Target: Activator of Hsp90 ATPase homologue 1/2-like C-terminal domain-containing protein

Target sequence: MNQKTKIKRNLEDKSITVSREFKAPLELVWRAYTEEEFLNQWWGPSPWRVETKSMDFREGGYWHYAMVGPENQRHWARMNYIKINKHKKFDMEDLFCDETGNIDGKLPTSKGEAIFTKTESGTNVDFKLKYPTQEALNQIIEMGFEQGISQCSDQLEVLLSKLVK

Starting binder sequence: MSEARRALRRLARRLRRRLAATTDPDYAEFLRQMIALVEYVLRYTDPRVVELPGGQLVVELPLFPGTFAMVNAEPSPEDEEEEEE

The structures and binding outcomes below are all computed by a prediction model, not measured, and real binding may differ.

Candidate 1: R18Q, R32W and R48H

Problem: The template, for now the starting design, carries three arginines that are swapped here. R18, on helix 1, hydrogen-bonds to the target's Q139 and forms a salt bridge with its E142. R32, on helix 2, only grazes the target's K106. R48, in a loop, forms a salt bridge with the target's E71. Is the predicted binding of the binder to the target lower or higher after R18Q, R32W and R48H?

Solution: Lower, so the template stays as it is. Q18 keeps the hydrogen bond to the target's Q139 but has no charge to offer E142. W32 finds no lasting contact, and H48 rests against the target's P70 instead of pairing with E71. The likely reason is the loss of two salt bridges to acidic target residues, though the three swaps can't be separated.

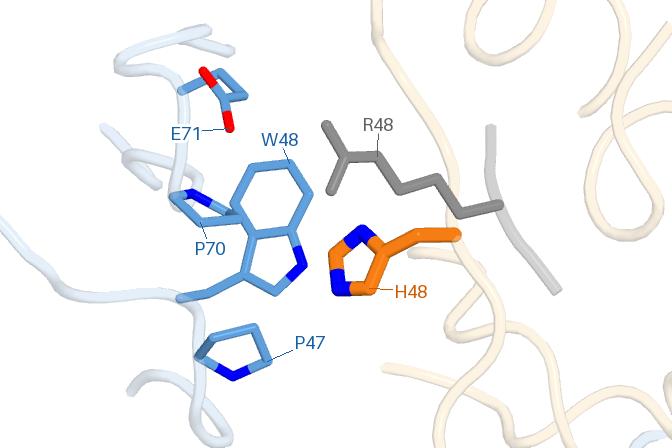
Close-up of R48H, with the old side chain in gray, the new one in orange and the target's P47, W48, P70 and E71 in blue. Here and below, any dashes link polar atoms that lie close in one sampled model; a bond that most other predictions lack is treated as absent in the text.

Candidate 2: Y27W, P65G and F68W

Problem: In the template, Y27 on helix 2 lies against the target's T133, E135 and A136. P65, in a loop, packs against the target's W43, M79 and D94. F68, on strand 3, sits on the target's P45, W48 and M67. Gain, loss or no change in predicted binding from Y27W, P65G and F68W?

Solution: Gain. All three swaps are carried forward, and the template now has W27, G65 and W68. W27 keeps E135 and A136, gives up T133 and adds the target's Q139. W68 holds the same three neighbours as before, while G65 makes only light contact. A plausible reason is the larger aromatic surface of the two tryptophans, but no single swap can claim the gain.

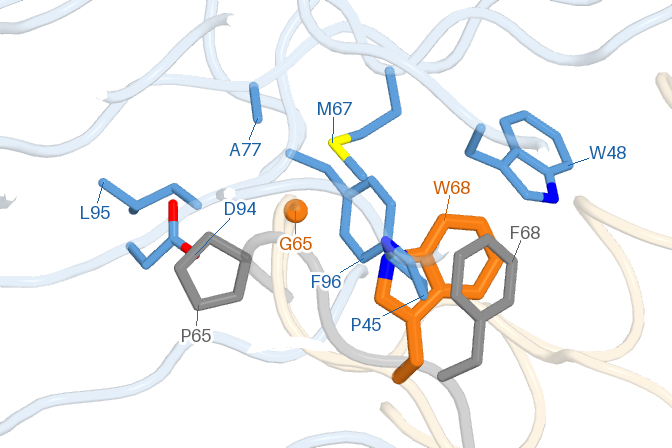
Close-up of F68W and P65G, with the target's P45, W48, M67, A77, D94, L95 and F96.

Candidate 3: R14H, Q33V and A69F

Problem: R14, on helix 1, lightly touches the target's E142. Q33, on helix 2, packs against the target's L107 and P108. A69, on strand 3, packs against the target's M143. Hypothetically, would R14H, Q33V and A69F make this binder worse at binding the target, or better, by the model's estimate?

Solution: Worse, and by a wide margin; the template is unchanged. F69 actually gains neighbours, reaching the target's I140, M143 and F145. Elsewhere, V33 keeps only a faint touch on T109, H14 loses its contact, and the binder's M34 and L37 both come away from P108. One possible reading is that a bulky ring at position 69 crowds the interface and costs more than it adds.

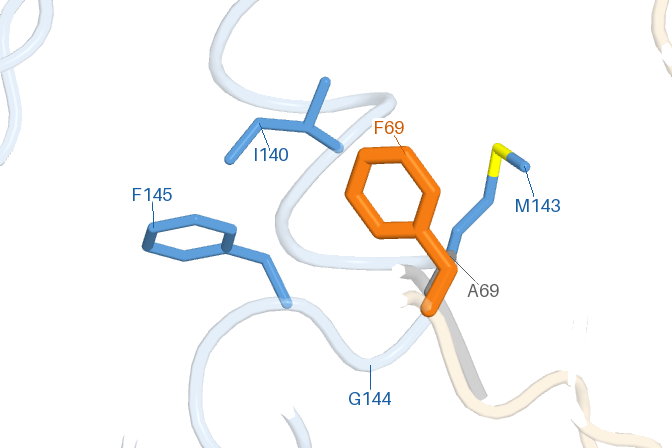
Close-up of A69F, with the target's I140, M143, G144 and F145.

Candidate 4: W27V and F30T

Problem: Two aromatic residues of helix 2 are swapped. The template's W27 packs on the target's E135, A136 and Q139, and its F30 on the target's P132, A136, Q139 and I140. How does the W27V, F30T variant stack up against the template on predicted binding?

Solution: Far behind it, and neither swap is kept. The model can't place this variant on the target with any confidence, so there are no new contacts to read. The probable cause is the loss of two large aromatic side chains from one patch, with only small ones in their place.

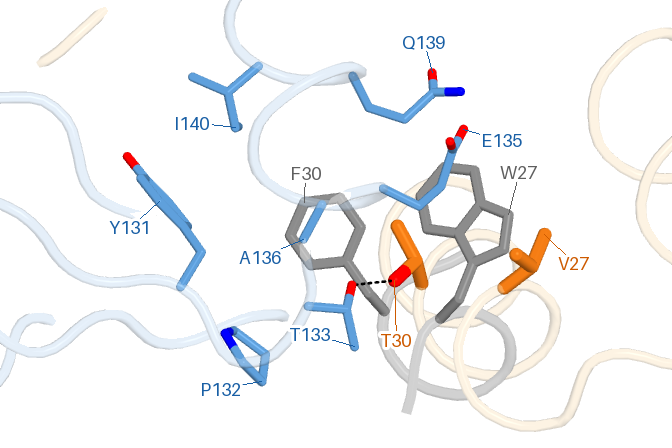
Close-up of F30T and W27V, with the target's Y131, P132, T133, E135, A136, Q139 and I140.

Candidate 5: R18H, L52F and L63A

Problem: R18 again pairs with the target's Q139 and E142. L52, on strand 1, brushes the target's Q147. L63, on strand 2, packs on the target's I140. Does the set R18H, L52F and L63A undermine what the template is predicted to do well against the target?

Solution: Yes, severely, and the template stands. F52 does win contacts with the target's Q147 and Q151. But H18 barely reaches Q139 and loses the salt bridge with E142, while A63 lets go of I140 and only skims F96. The new aromatic contact apparently doesn't pay for the lost charge pairing and greasy packing.

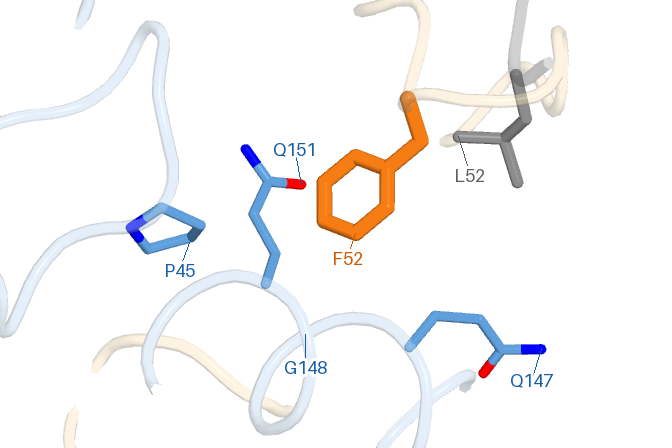
Close-up of L52F, with the target's P45, Q147, G148 and Q151.

Candidate 6: D24E and Q33K

Problem: D24, in a loop, sits close to the target's E135, an unfavourable pairing of like charges. Q33 packs on the target's L107 and P108. Is the predicted binding lower or higher after D24E and Q33K?

Solution: Neither; it is essentially the same, and the template is kept. E24 no longer has a steady contact with the target. K33 holds L107 and P108 and adds K106. That last neighbour is also positively charged, which may offset the benefit of the extra contact.

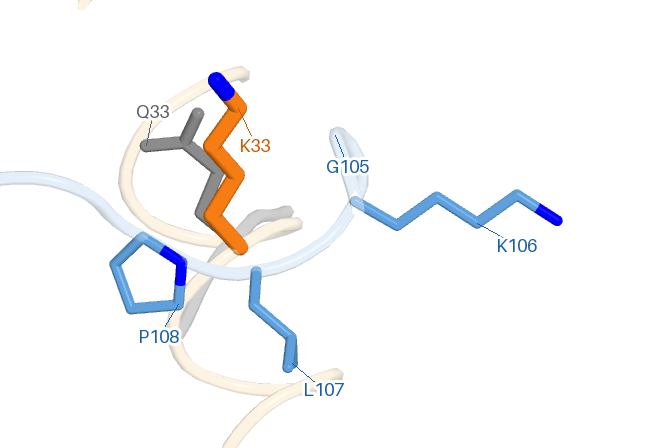
Close-up of Q33K, with the target's G105, K106, L107 and P108.

Candidate 7: R13A, T67G and A69G

Problem: All three swaps trim side chains. R13, on helix 1, has no steady contact with the target. T67, on strand 3, packs on the target's F145, and A69 on the target's M143. Gain, loss or no change in predicted binding from R13A, T67G and A69G?

Solution: No change, and the template carries on without them. A13 is as idle as R13 was, G67 loses F145, and G69 only lightly touches the target's M143 and G144. The trimmed side chains were small or idle at the interface, so they probably contributed little.

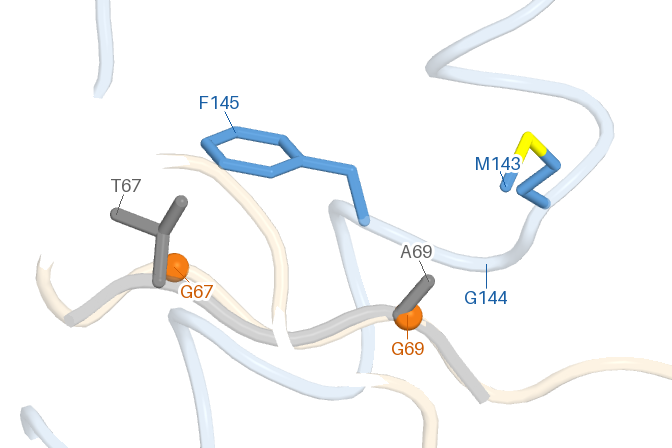
Close-up of A69G and T67G, with the target's M143, G144 and F145.

Candidate 8: F30V and Y40G

Problem: F30 packs on the target's P132, A136, Q139 and I140. Y40, further along helix 2, makes light contact with the target's R74, H75 and L107. Hypothetically, would F30V and Y40G make the predicted binding worse or better?

Solution: Worse, again by a wide margin, so the template keeps F30 and Y40. V30 holds only P132 and A136, and G40 touches nothing steadily. The binder's M34 moves onto the target's Q139 and I140, but Q33 loses both L107 and P108. Valine is probably too small to cover what phenylalanine covered, though Y40G may share the blame.

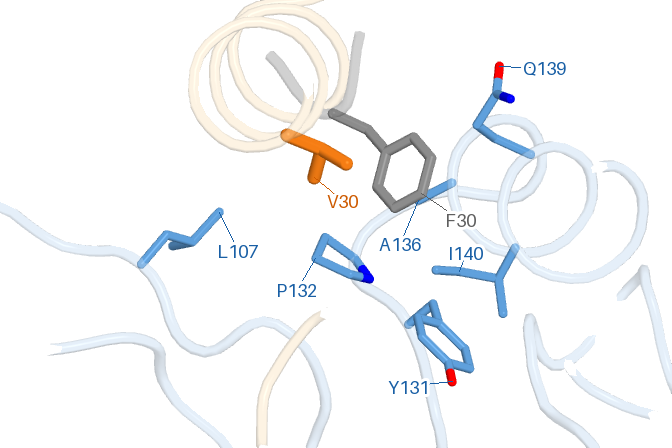
Close-up of F30V, with the target's L107, Y131, P132, A136, Q139 and I140.

Candidate 9: L11M, Y40G and F64D

Problem: L11, on helix 1, lightly touches the target's Q139 and M143. Y40 does the same with R74, H75 and L107. F64, in a loop, packs on the target's P108, T109, S110, Y131 and I140. How does the L11M, Y40G, F64D variant stack up against the template on predicted binding?

Solution: Far behind it, and the template doesn't move. The model finds no trustworthy placement for this variant, so its contacts can't be compared. A likely contributor is F64D, which puts a negative charge where a greasy ring had packed.

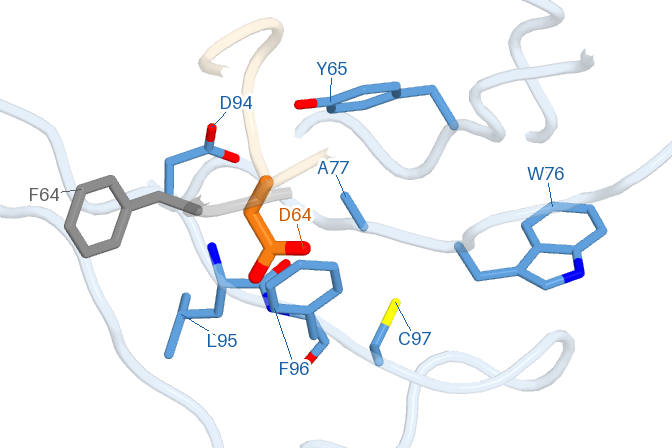
Close-up of F64D, the variant laid onto the earlier design's pose, with the target's Y65, W76, A77, D94, L95, F96 and C97.

Candidate 10: F30V and L37I

Problem: F30V returns with a different partner. F30 has the same four target neighbours as before, and L37, also on helix 2, packs on the target's F96 and P108. Does the pair F30V and L37I undermine what the template is predicted to do well?

Solution: Yes, badly, and the template is retained. V30 once more reaches only P132 and A136, and I37 keeps F96 but drops P108. M34 takes up Q139 and I140 while leaving P108. With F30V common to two heavy losses, the missing aromatic bulk is a reasonable suspect, although it is never tried alone.

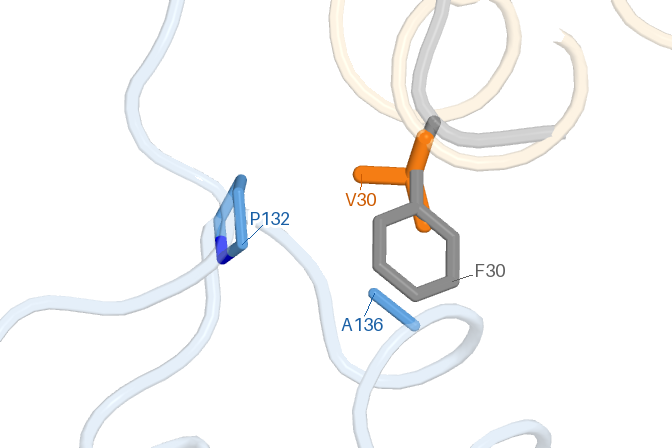
Close-up of F30V, the old binder laid onto the new pose, with the target's P132 and A136.

Candidate 11: D26T and F64M

Problem: D26, on helix 2, brushes the target's P132 and T133. F64 packs on P108, T109, S110, Y131 and I140. Is the predicted binding lower or higher after D26T and F64M?

Solution: Neither; the two are about level, and the template stays put. T26 settles more firmly on P132 and T133. M64 keeps P108, T109 and S110 but gives up Y131 and I140. Methionine is also greasy, which may be why it can stand in for the ring here.

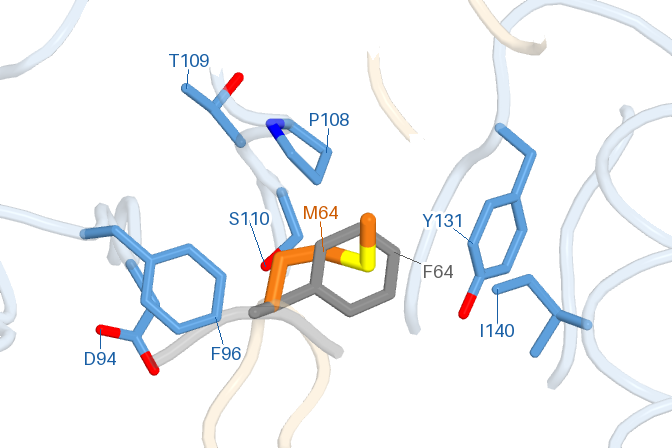
Close-up of F64M, with the target's D94, F96, P108, T109, S110, Y131 and I140.

Candidate 12: E60Q and F64P

Problem: E60, on strand 2, hydrogen-bonds to the target's W48. F64 is the same loop residue as in the previous candidate, with the same five neighbours. Gain, loss or no change in predicted binding from E60Q and F64P?

Solution: Gain. Both swaps are carried forward, so the template now has Q60 and P64. Q60 keeps its bond to W48, packs on that residue too, and adds a hydrogen bond to the backbone of the target's S46. P64 keeps P108, T109 and S110 and exchanges Y131 and I140 for D94 and F96. The extra polar contact from Q60 may help, but the pair is not separated.

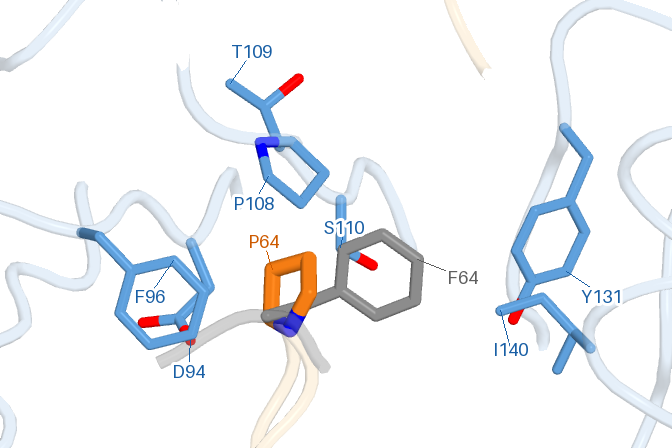
Close-up of F64P, with the target's D94, F96, P108, T109, S110, Y131 and I140.

Candidate 13: D46N, A69G and M70F

Problem: D46, in a loop, makes a hydrogen bond through its backbone to the target's Q73. A69 packs on M143. M70, on strand 3, packs on the target's P45 and G148 and pairs backbone to backbone with M143. Hypothetically, would D46N, A69G and M70F make the predicted binding worse or better?

Solution: Better, and all three swaps join the template. F70 keeps M70's contacts, adds the target's Q147 and Q151, and gains a second backbone pairing, with G144. N46 now hydrogen-bonds to E71, while G69 makes only light contact. The broader packing of the phenylalanine is a plausible source of the gain, but the swaps came together.

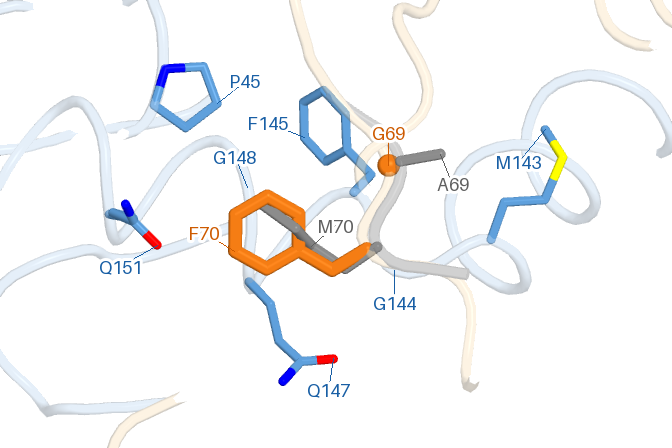
Close-up of M70F and A69G, with the target's P45, M143, G144, F145, Q147, G148 and Q151.

Candidate 14: L15Y and T45L

Problem: L15, on helix 1, packs on the target's Q139. T45, in a loop, packs on the target's Q73 and H75. How does the L15Y, T45L variant stack up against the template on predicted binding?

Solution: Far behind it, so L15 and T45 remain. Both new residues keep their old neighbours and add to them: Y15 hydrogen-bonds to Q139, and L45 reaches R74 and bonds to Q73 through its backbone. Nearby, however, R18 loses its salt bridge with E142, L11 leaves M143 and W27 leaves Q139. Those losses fit a drop, but the contacts don't fully explain one this large.

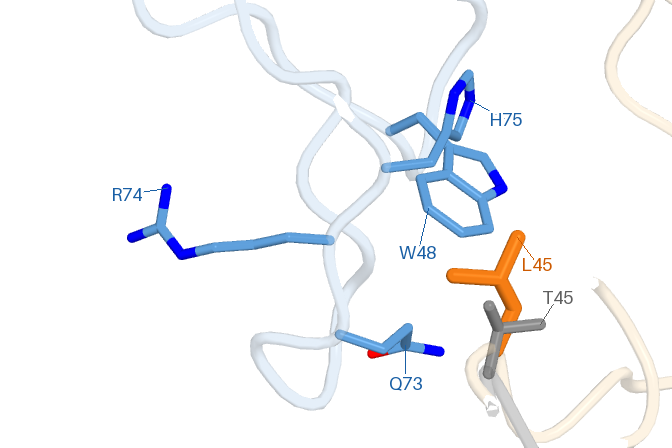
Close-up of T45L, with the target's W48, Q73, R74 and H75.

Candidate 15: R48M and V71A

Problem: R48 still forms its salt bridge with the target's E71, and V71, on strand 3, only grazes M143. Does the pair R48M and V71A undermine what the template is predicted to do well?

Solution: Yes; the result is plainly worse, and the template is unchanged. M48 packs on the target's P47 and P70, and A71 touches nothing steadily. Some contacts appear elsewhere, but F70 loses P45 and its pairing with G144. Methionine can't replace arginine's charge beside E71, which probably matters here.

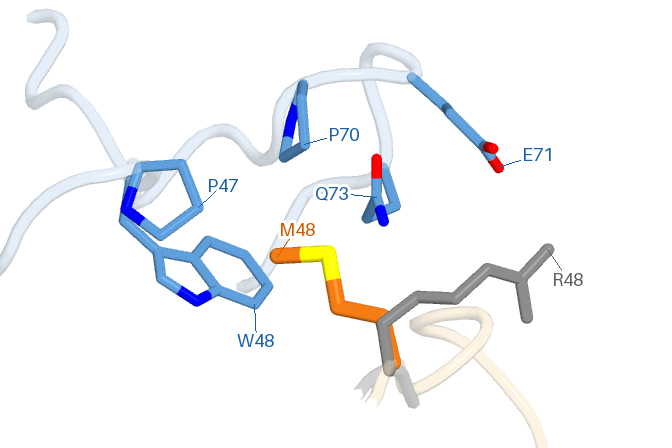
Close-up of R48M, with the target's P47, W48, P70, E71 and Q73.

The best design

The best design overall is the template formed at candidate 13, predicted to be far better than the starting binder. It differs from the start by Y27W, D46N, E60Q, F64P, P65G, F68W, A69G and M70F.

Final binder sequence: MSEARRALRRLARRLRRRLAATTDPDWAEFLRQMIALVEYVLRYTNPRVVELPGGQLVVQLPLPGGTWGFVNAEPSPEDEEEEEE

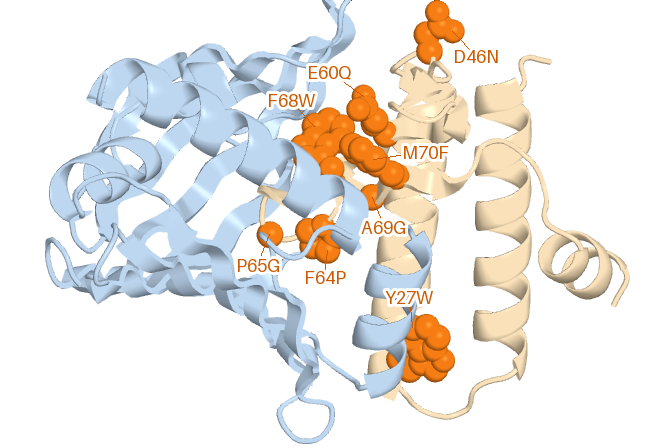
The whole final complex, with the target in pale blue, the binder in pale orange and the side chains that differ from the start as orange spheres.

What this target wants from a binder

The predictions favor large aromatic side chains on helix 2. F30 covers the target's P132, A136, Q139 and I140, and every set that shrinks it falls far behind. W27 beside it arrives in a winning set. On strand 3, W68 against P45, W48 and M67, and F70 against P45, Q147, G148 and Q151, also arrive with gains, though never alone.

They also favor arginine opposite the target's acids: R18 for E142 and R48 for E71. Every set that removes either one does worse, always with other swaps present.

Position 64 suits an uncharged, greasy residue. Methionine holds level and proline comes with a gain, while aspartate appears in a set that fails badly. Position 33 accepts glutamine or lysine, and valine appears only in a losing set. Q60 and N46 add polar contacts to S46, W48 and E71. L63 is best left large, and L15 and T45 best left alone, though which of those last two matters is unresolved.

What to avoid, on this evidence, is a small residue at 30, a negative charge at 64, the loss of either arginine, and bulk at 69, where glycine is tolerated and phenylalanine comes with a heavy loss. New contacts alone are a poor guide, since several losing candidates gained some.